Scientist: The target is the bacterial FeS assembly protein IscX: MELKWDQAEEIAEVLAENHPGLNPLQARFTDLRQWVIDLDEFGDEPSAASEGKLEAIQMAWHELYKENGGE

The starting minibinder is: SLEEELKELLEELKELLKQVAENDDYIDLIEKAKNNKDKIAAMKLKFIVDRAEMKGADPEITDKAKEVAIKIIEVLSKMEKQ

Folding the sequences together gives this model.
Amino acid sequence: MELKWDQAEEIAEVLAENHPGLNPLQARFTDLRQWVIDLDEFGDEPSAASEGKLEAIQMAWHELYKENGGE
Amino acid sequence: SLEEELKELLEELKELLKQVAENDDYIDLIEKAKNNKDKIAAMKLKFIVDRAEMKGADPEITDKAKEVAIKIIEVLSKMEKQ
Repeated sequence: MELKWDQAEEIAEVLAENHPGLNPLQARFTDLRQWVIDLDEFGDEPSAASEGKLEAIQMAWHELYKENGGE
Repeated sequence: SLEEELKELLEELKELLKQVAENDDYIDLIEKAKNNKDKIAAMKLKFIVDRAEMKGADPEITDKAKEVAIKIIEVLSKMEKQ
């Protein structure tokens, strides 16, 4: 699967798997951006990250975090 | 009490955002989080801090503001469980 920036839910699933137990809200956006770029599955332009796309990814990841007993 | 803690945290966040936010849009979000216990408003406040950080605002202020915003979200979650 080749992940693009606008696939927030799919990206969030991989990030949650890679960072179990991490509250996504604690991540700096610069770290979040780099973690997405570094995913083996990632296949978009690194420079195409936007604040809105990072926000969508963090929100999707936070929903998964809450579903798994997080706050 | 969680209610008093929420009010104190929101006032602290408001003062920090005065220093780094580009406009006054956070004021309405502060009131929604306080009066309606609105977790979506609290998340949007956190995003305002994130955007300021990415635009190069003073990290001493934005790191503190992010810490405060996350505490607000945690307090609202605790209130929901009660």

Colleague: All structures and binding effects here are computed predictions, with nothing measured.

Scientist: The first step is Glu74Ile+Lys81Met, in binder helix 4. Glu74 grazes target Asn23, and Lys81 has no lasting target contact. True or false: the variant is predicted to bind less tightly than the starting design.

Colleague: False; it is predicted to bind more tightly and becomes the running best. Ile74 rests against target Glu71, while Met81 stays unengaged. Removing a negative charge near that glutamate may help, though the two mutations aren't separated.

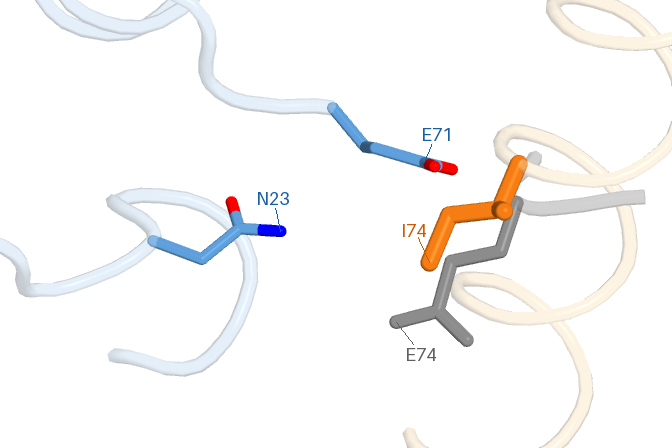
Binder mutation Glu74Ile, with the old side chain gray, the new one orange, and target Asn23 and Glu71 blue. In every panel, a dashed line is a polar contact in that particular model; the text follows the consensus of the predictions, so the two can differ.

Scientist: Next is Phe47Trp+Arg51Tyr, in helix 3. Phe47 lies against target Phe29, Glu55 and Met59; Arg51 forms salt bridges with target Glu51 and Glu55. Is the variant expected to bind less or more avidly than the running best?

Colleague: More avidly, by prediction, so both mutations are kept. Trp47 retains those contacts and hydrogen-bonds to target Gln58. Tyr51 meets target Phe29, Glu51 and Glu55, hydrogen-bonding to the last. Aromatics with polar groups seem to suit this partly greasy, partly polar patch, although binder Lys66 loses a hydrogen bond to the backbone of target Ala27.

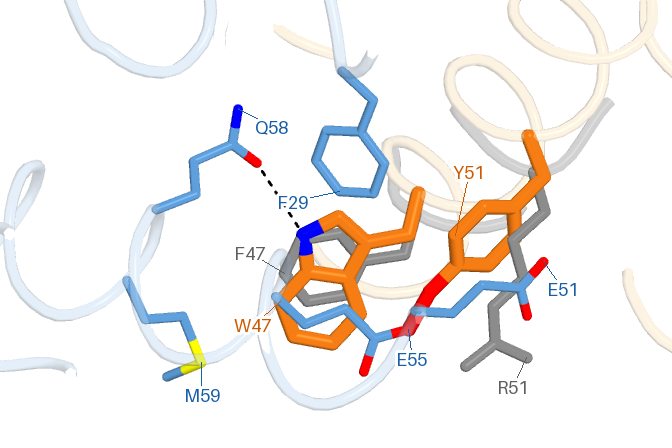
Phe47Trp+Arg51Tyr with target Phe29, Glu51, Glu55, Gln58 and Met59.

Scientist: In binder helix 3, Glu53 leans on target Arg28, while Lys55 has no regular partner on the target. Describe the change in predicted affinity from Glu53Asp+Lys55Leu.

Colleague: Predicted affinity rises, and both carry forward. Asp53 forms a salt bridge with target Arg28, while Leu55 makes no stable contact. The shorter acid may place its charge better against the arginine.

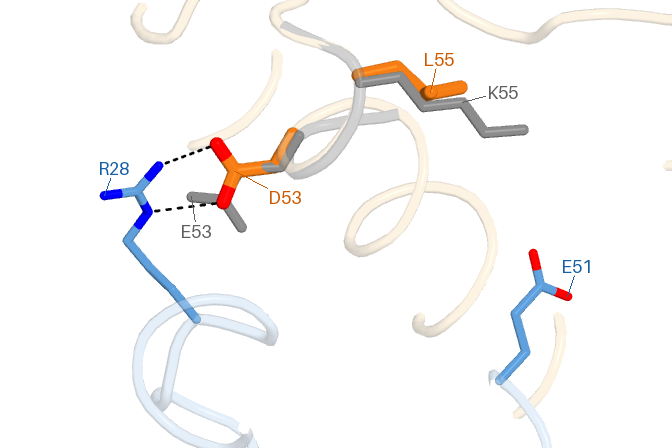
Glu53Asp+Lys55Leu with target Arg28 and Glu51.

Scientist: Binder Asp50, in helix 3, sits against target Phe29. Does Asp50Glu sacrifice binding strength?

Colleague: Yes, a great deal of predicted strength is lost, so Asp50 stays. No reliable bound arrangement emerges, leaving no new contacts to interpret. Perhaps this spot has no room for an extra methylene.

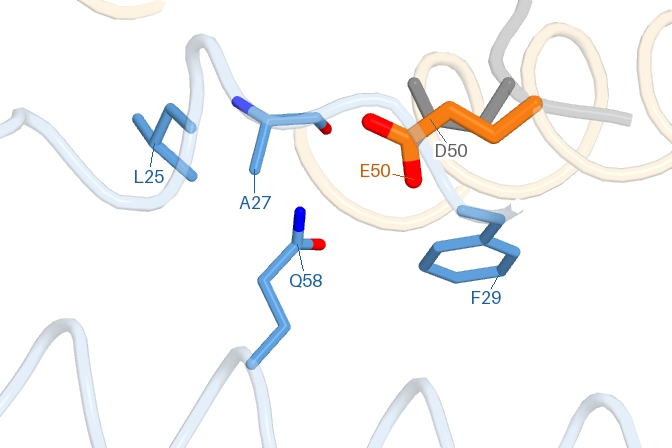
Asp50Glu with target Leu25, Ala27, Phe29 and Gln58.

Scientist: Asp53Glu restores glutamate where the binder's aspartate pairs with target Arg28. True or false: the variant binds less tightly than the running best in the predictions.

Colleague: True, predicted binding is far weaker, and Asp53 remains. Glu53 still forms the salt bridge, and binder Asp63 gains one to the same arginine, so the contacts don't explain the loss. With binder Leu55 unchanged, though, this step isolates a preference for aspartate.

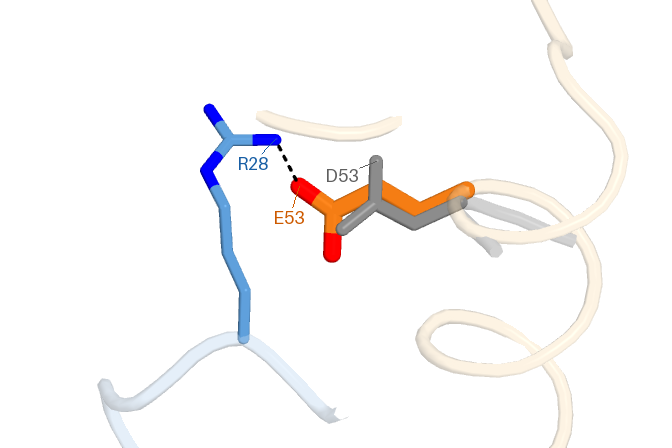
Asp53Glu with target Arg28.

Scientist: Ile40Met changes a helix 3 residue that has no consistent contact with the target. Is modelled binding less or more avid?

Colleague: More avid in the model, making this the running best. Met40 reaches target Met59. Its longer, flexible side chain probably extends the nonpolar contact where isoleucine falls short.

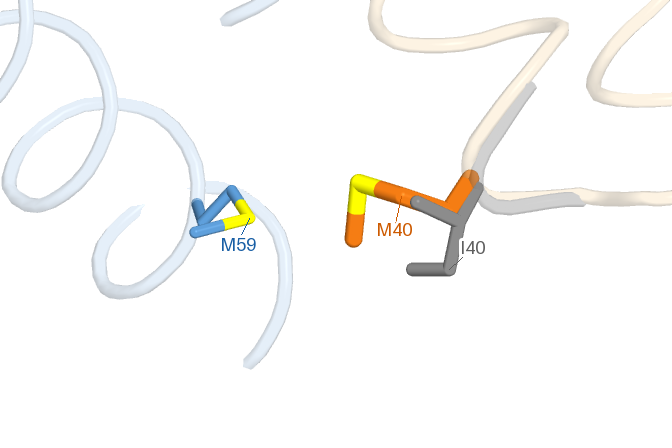
Ile40Met with target Met59.

Scientist: Binder Tyr51 touches target Phe29, Glu51 and Glu55, while Ser77, in binder helix 4, is unengaged. How does predicted affinity change with Tyr51Arg+Ser77Asn?

Colleague: Predicted affinity falls, and neither is kept. Arg51 regains its salt bridges to both glutamates but loses target Phe29. Asn77 only brushes the target's Lys66 and Glu71, and binder Lys46 gains a hydrogen bond to the backbone of target Leu25. Ring packing may be worth more than charge pairing here, though Asn77 could share the blame.

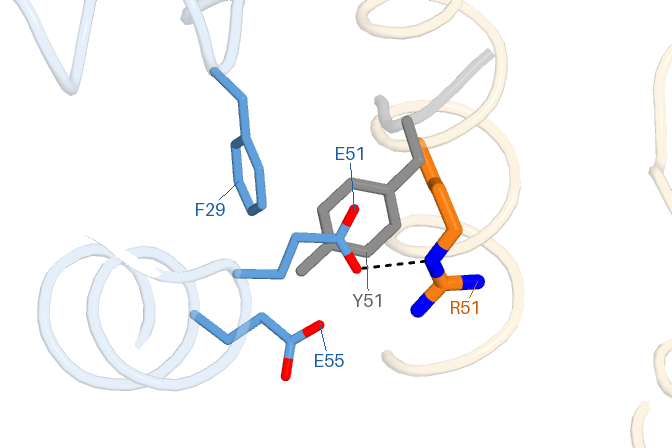
Tyr51Arg with target Phe29, Glu51 and Glu55.

Scientist: The binder's own Lys66, in helix 4, lies along target Gln26 and hydrogen-bonds to its backbone. Does Lys66Val sacrifice binding strength?

Colleague: Yes, predicted strength drops, so lysine stays. Val66 only skims target Leu25. Valine is short and has no side-chain hydrogen-bond donor, and new polar contacts from binder Lys46 and Asp63 apparently don't compensate.

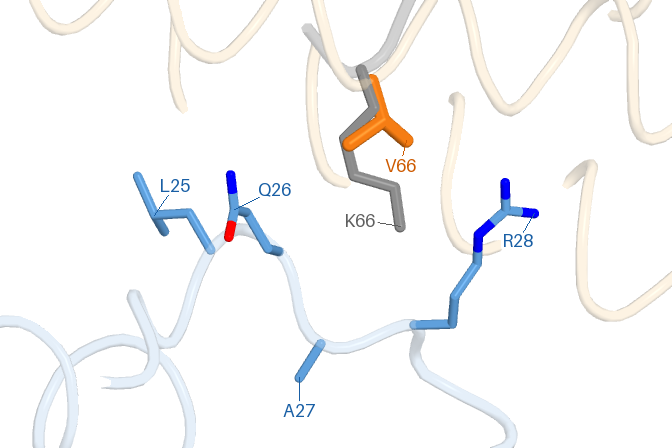
Lys66Val with target Leu25, Gln26, Ala27 and Arg28.

Scientist: Now take Met43Ile+Ser77Asn. Met43, in binder helix 3, rests on target Leu25, and Ser77 has no settled partner. True or false: the variant is expected to bind less tightly than the running best.

Colleague: True, predicted binding is much weaker, and both are dropped. Ile43 contacts target Met59 instead of Leu25, while Asn77 again grazes target Lys66 and Glu71. The branched isoleucine may be unable to cover that leucine, but its effect isn't isolated.

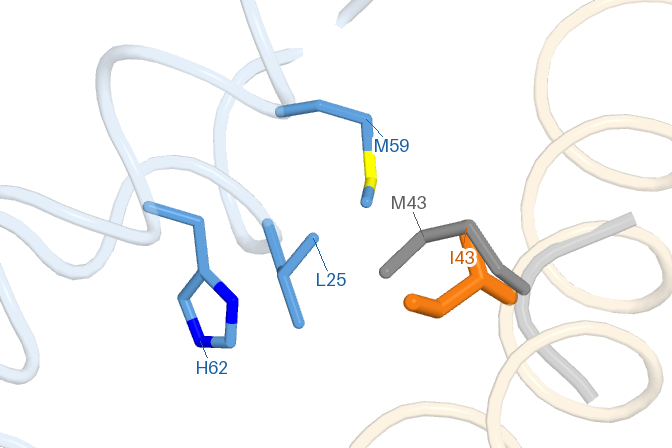
Met43Ile with target Leu25, Met59 and His62.

Scientist: Tyr51Arg+Lys66Met replaces the ring on target Phe29 and the amine bonded to target Gln26. Would you expect less or more avid binding?

Colleague: Far less avid, as computed, so the running best stands. Arg51 pairs with target Glu51, Met66 meets target Arg28, and the binder shifts. Despite new hydrogen bonds to the target backbone, binder Lys46 and Ile70 come off target Leu25, and binder Ile74 leaves target Glu71. The replaced pair may help hold both helices in position.

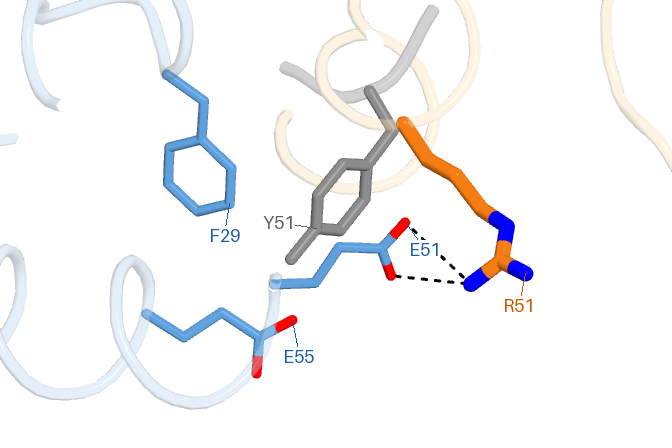
Tyr51Arg with target Phe29, Glu51 and Glu55.

Scientist: Binder Met43 covers target Leu25, and binder Leu55 has no persistent target contact. Describe what Met43Ile+Leu55Arg does to predicted affinity.

Colleague: It falls, and neither mutation is adopted. Ile43 again trades target Leu25 for Met59, while Arg55 finds no partner. Two losses sharing Met43Ile suggest that methionine matters, although each includes another mutation.

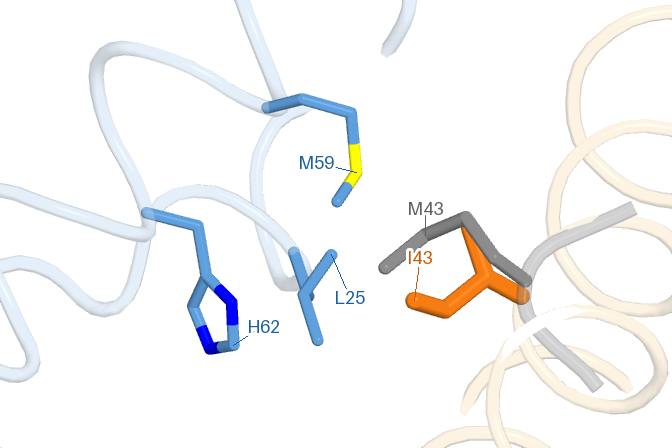
Met43Ile with target Leu25, Met59 and His62.

Scientist: Asp53Glu+Ile72Val alters the acid paired with target Arg28 and a helix 4 residue with no regular target contact. Is binding strength sacrificed?

Colleague: Yes, predicted strength declines, and both are discarded. Glu53 lies against the arginine and keeps the salt bridge, while Val72 stays unengaged. This fits the preference for aspartate, but the contacts don't show why the loss is smaller than with Asp53Glu alone.

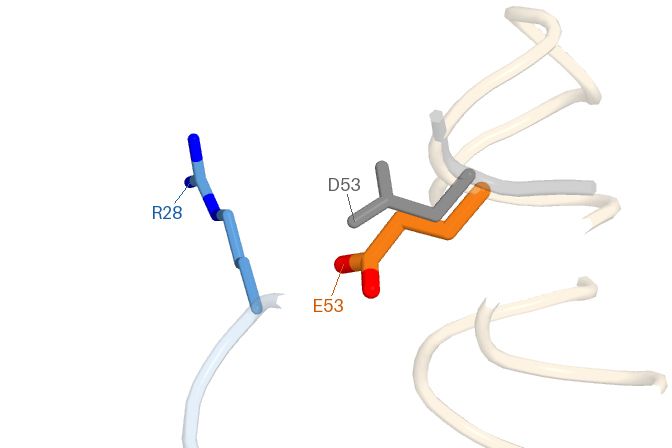
Asp53Glu with target Arg28.

Scientist: Tyr51Arg+Asp53Glu changes the binder's partners for target Phe29, Glu51, Glu55 and Arg28. True or false: modelled binding is less tight than for the running best.

Colleague: True, by a wide margin, so neither carries forward. Arg51 engages only target Glu51. Binder Glu53 and Asp63 both pair with target Arg28, but binder Lys66 loses its hydrogen bond to target Gln26. Added salt bridges seem a poor substitute for the lost packing and hydrogen bonds.

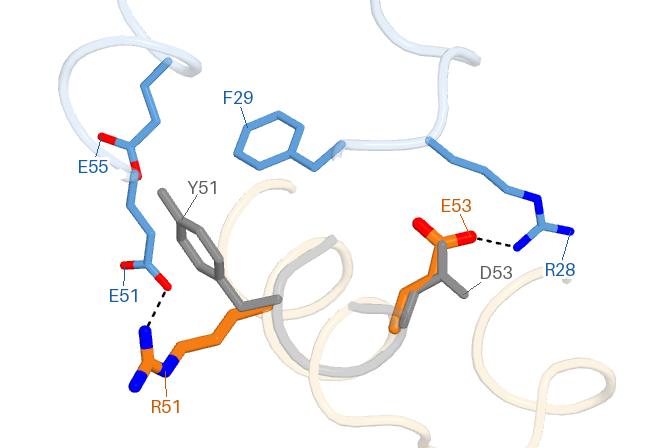
Tyr51Arg+Asp53Glu with target Arg28, Phe29, Glu51 and Glu55.

Scientist: Binder Trp47 and Tyr51 together cover target Phe29, Glu51, Glu55 and Met59, with hydrogen bonds to target Gln58 and Glu55. Is Trp47Arg+Tyr51Lys predicted to bind less or more avidly?

Colleague: Much less avidly in the prediction, so both rings stay. The variant can't be placed on the target with confidence. Positive charges might look suited to the nearby glutamates, but flexible chains probably can't replace broad aromatic surfaces.

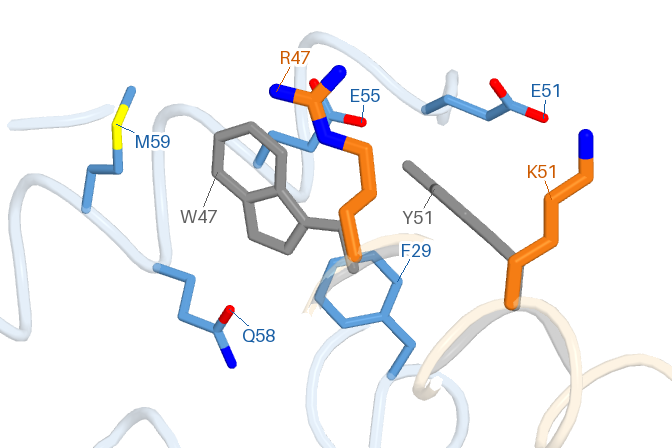
Trp47Arg+Tyr51Lys laid onto the earlier design's pose, with target Phe29, Glu51, Glu55, Gln58 and Met59.

Scientist: In binder helix 4, Lys66 bonds to the backbone of target Gln26, and Ile73 presses on target Leu25. What happens to predicted affinity with Lys66Ala+Ile73Val?

Colleague: Predicted affinity falls, leaving the running best unchanged. Ala66 touches target Arg28, and Val73 scarcely reaches target Leu25. Binder Lys46 and Asp50 gain hydrogen bonds to the target backbone, but binder Lys46 and Ile70 lose that leucine, and binder Ile74 loses target Glu71. Shortening both side chains plausibly unsettles helix 4's fit.

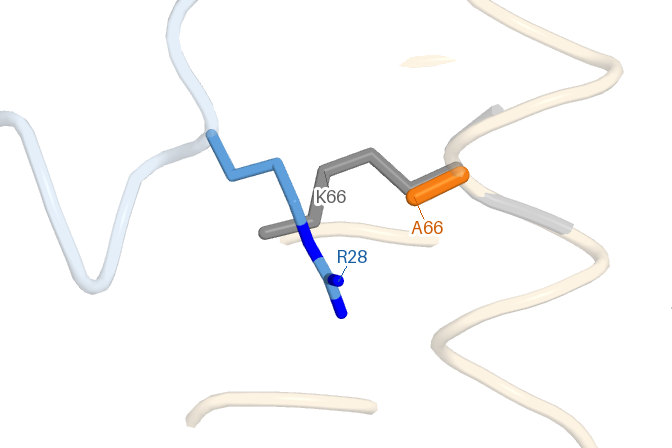
Lys66Ala with target Arg28, the old binder laid onto the new pose.

Scientist: Binder Tyr51 sits on target Phe29, Glu51 and Glu55, while Lys78, in binder helix 4, just brushes target Glu71. Does Tyr51His+Lys78Phe sacrifice binding strength?

Colleague: Yes, predicted strength drops sharply, and neither is kept. The bound arrangement is too uncertain to assign contacts. Histidine's smaller ring may lack tyrosine's surface and reach, though Phe78 could also contribute.

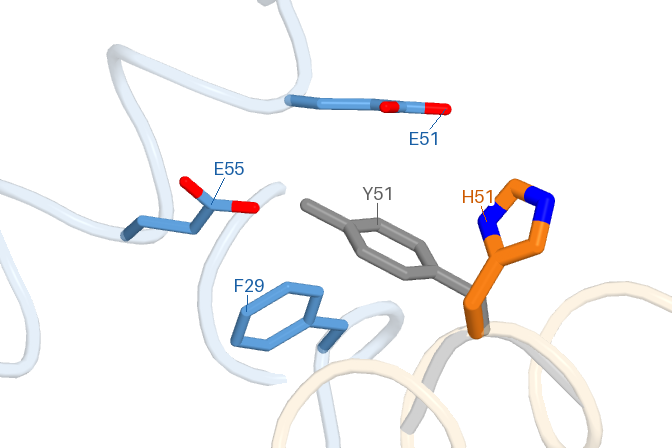
Tyr51His laid onto the earlier design's pose, with target Phe29, Glu51 and Glu55.

Scientist: Which design is best overall?

Colleague: The one carrying Ile40Met+Phe47Trp+Arg51Tyr+Glu53Asp+Lys55Leu+Glu74Ile+Lys81Met. It is predicted to bind far better than the start, with a confidently modelled interface.

Its sequence is: SLEEELKELLEELKELLKQVAENDDYIDLIEKAKNNKDKMAAMKLKWIVDYADMLGADPEITDKAKEVAIKIIIVLSKMEMQ

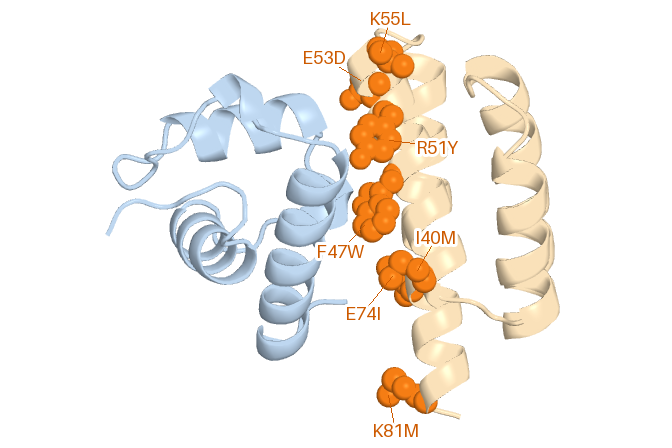
The final complex, with the target pale blue, the binder pale orange, and side chains that differ from the start as orange spheres.

Scientist: What does this target want from a binder?

Colleague: The predictions favor hydrogen-bonding aromatics at binder positions 47 and 51: tryptophan and tyrosine cover target Phe29 while bonding to target Gln58 and Glu55, respectively. They favor short acids alongside, with binder Asp50 against target Phe29 and binder Asp53 paired with target Arg28.

Around that center, they favor nonpolar side chains with enough reach: binder Met40 on target Met59, binder Met43, Ile70 and Ile73 on target Leu25, and binder Ile74 beside target Glu71. Binder Lys66 supplies a long hydrogen-bond donor to the backbone of target Gln26. Binder Lys46 and Met54 also line the interface, but like Ile70 they are never varied.

The clearest things to avoid, judging by single mutations, are glutamate at binder position 50 or 53 and valine at 66. Paired mutations also argue against swapping the aromatics for positive charges or putting isoleucine at 43. Overall, the predictions favor well-fitted side chains over additional salt bridges.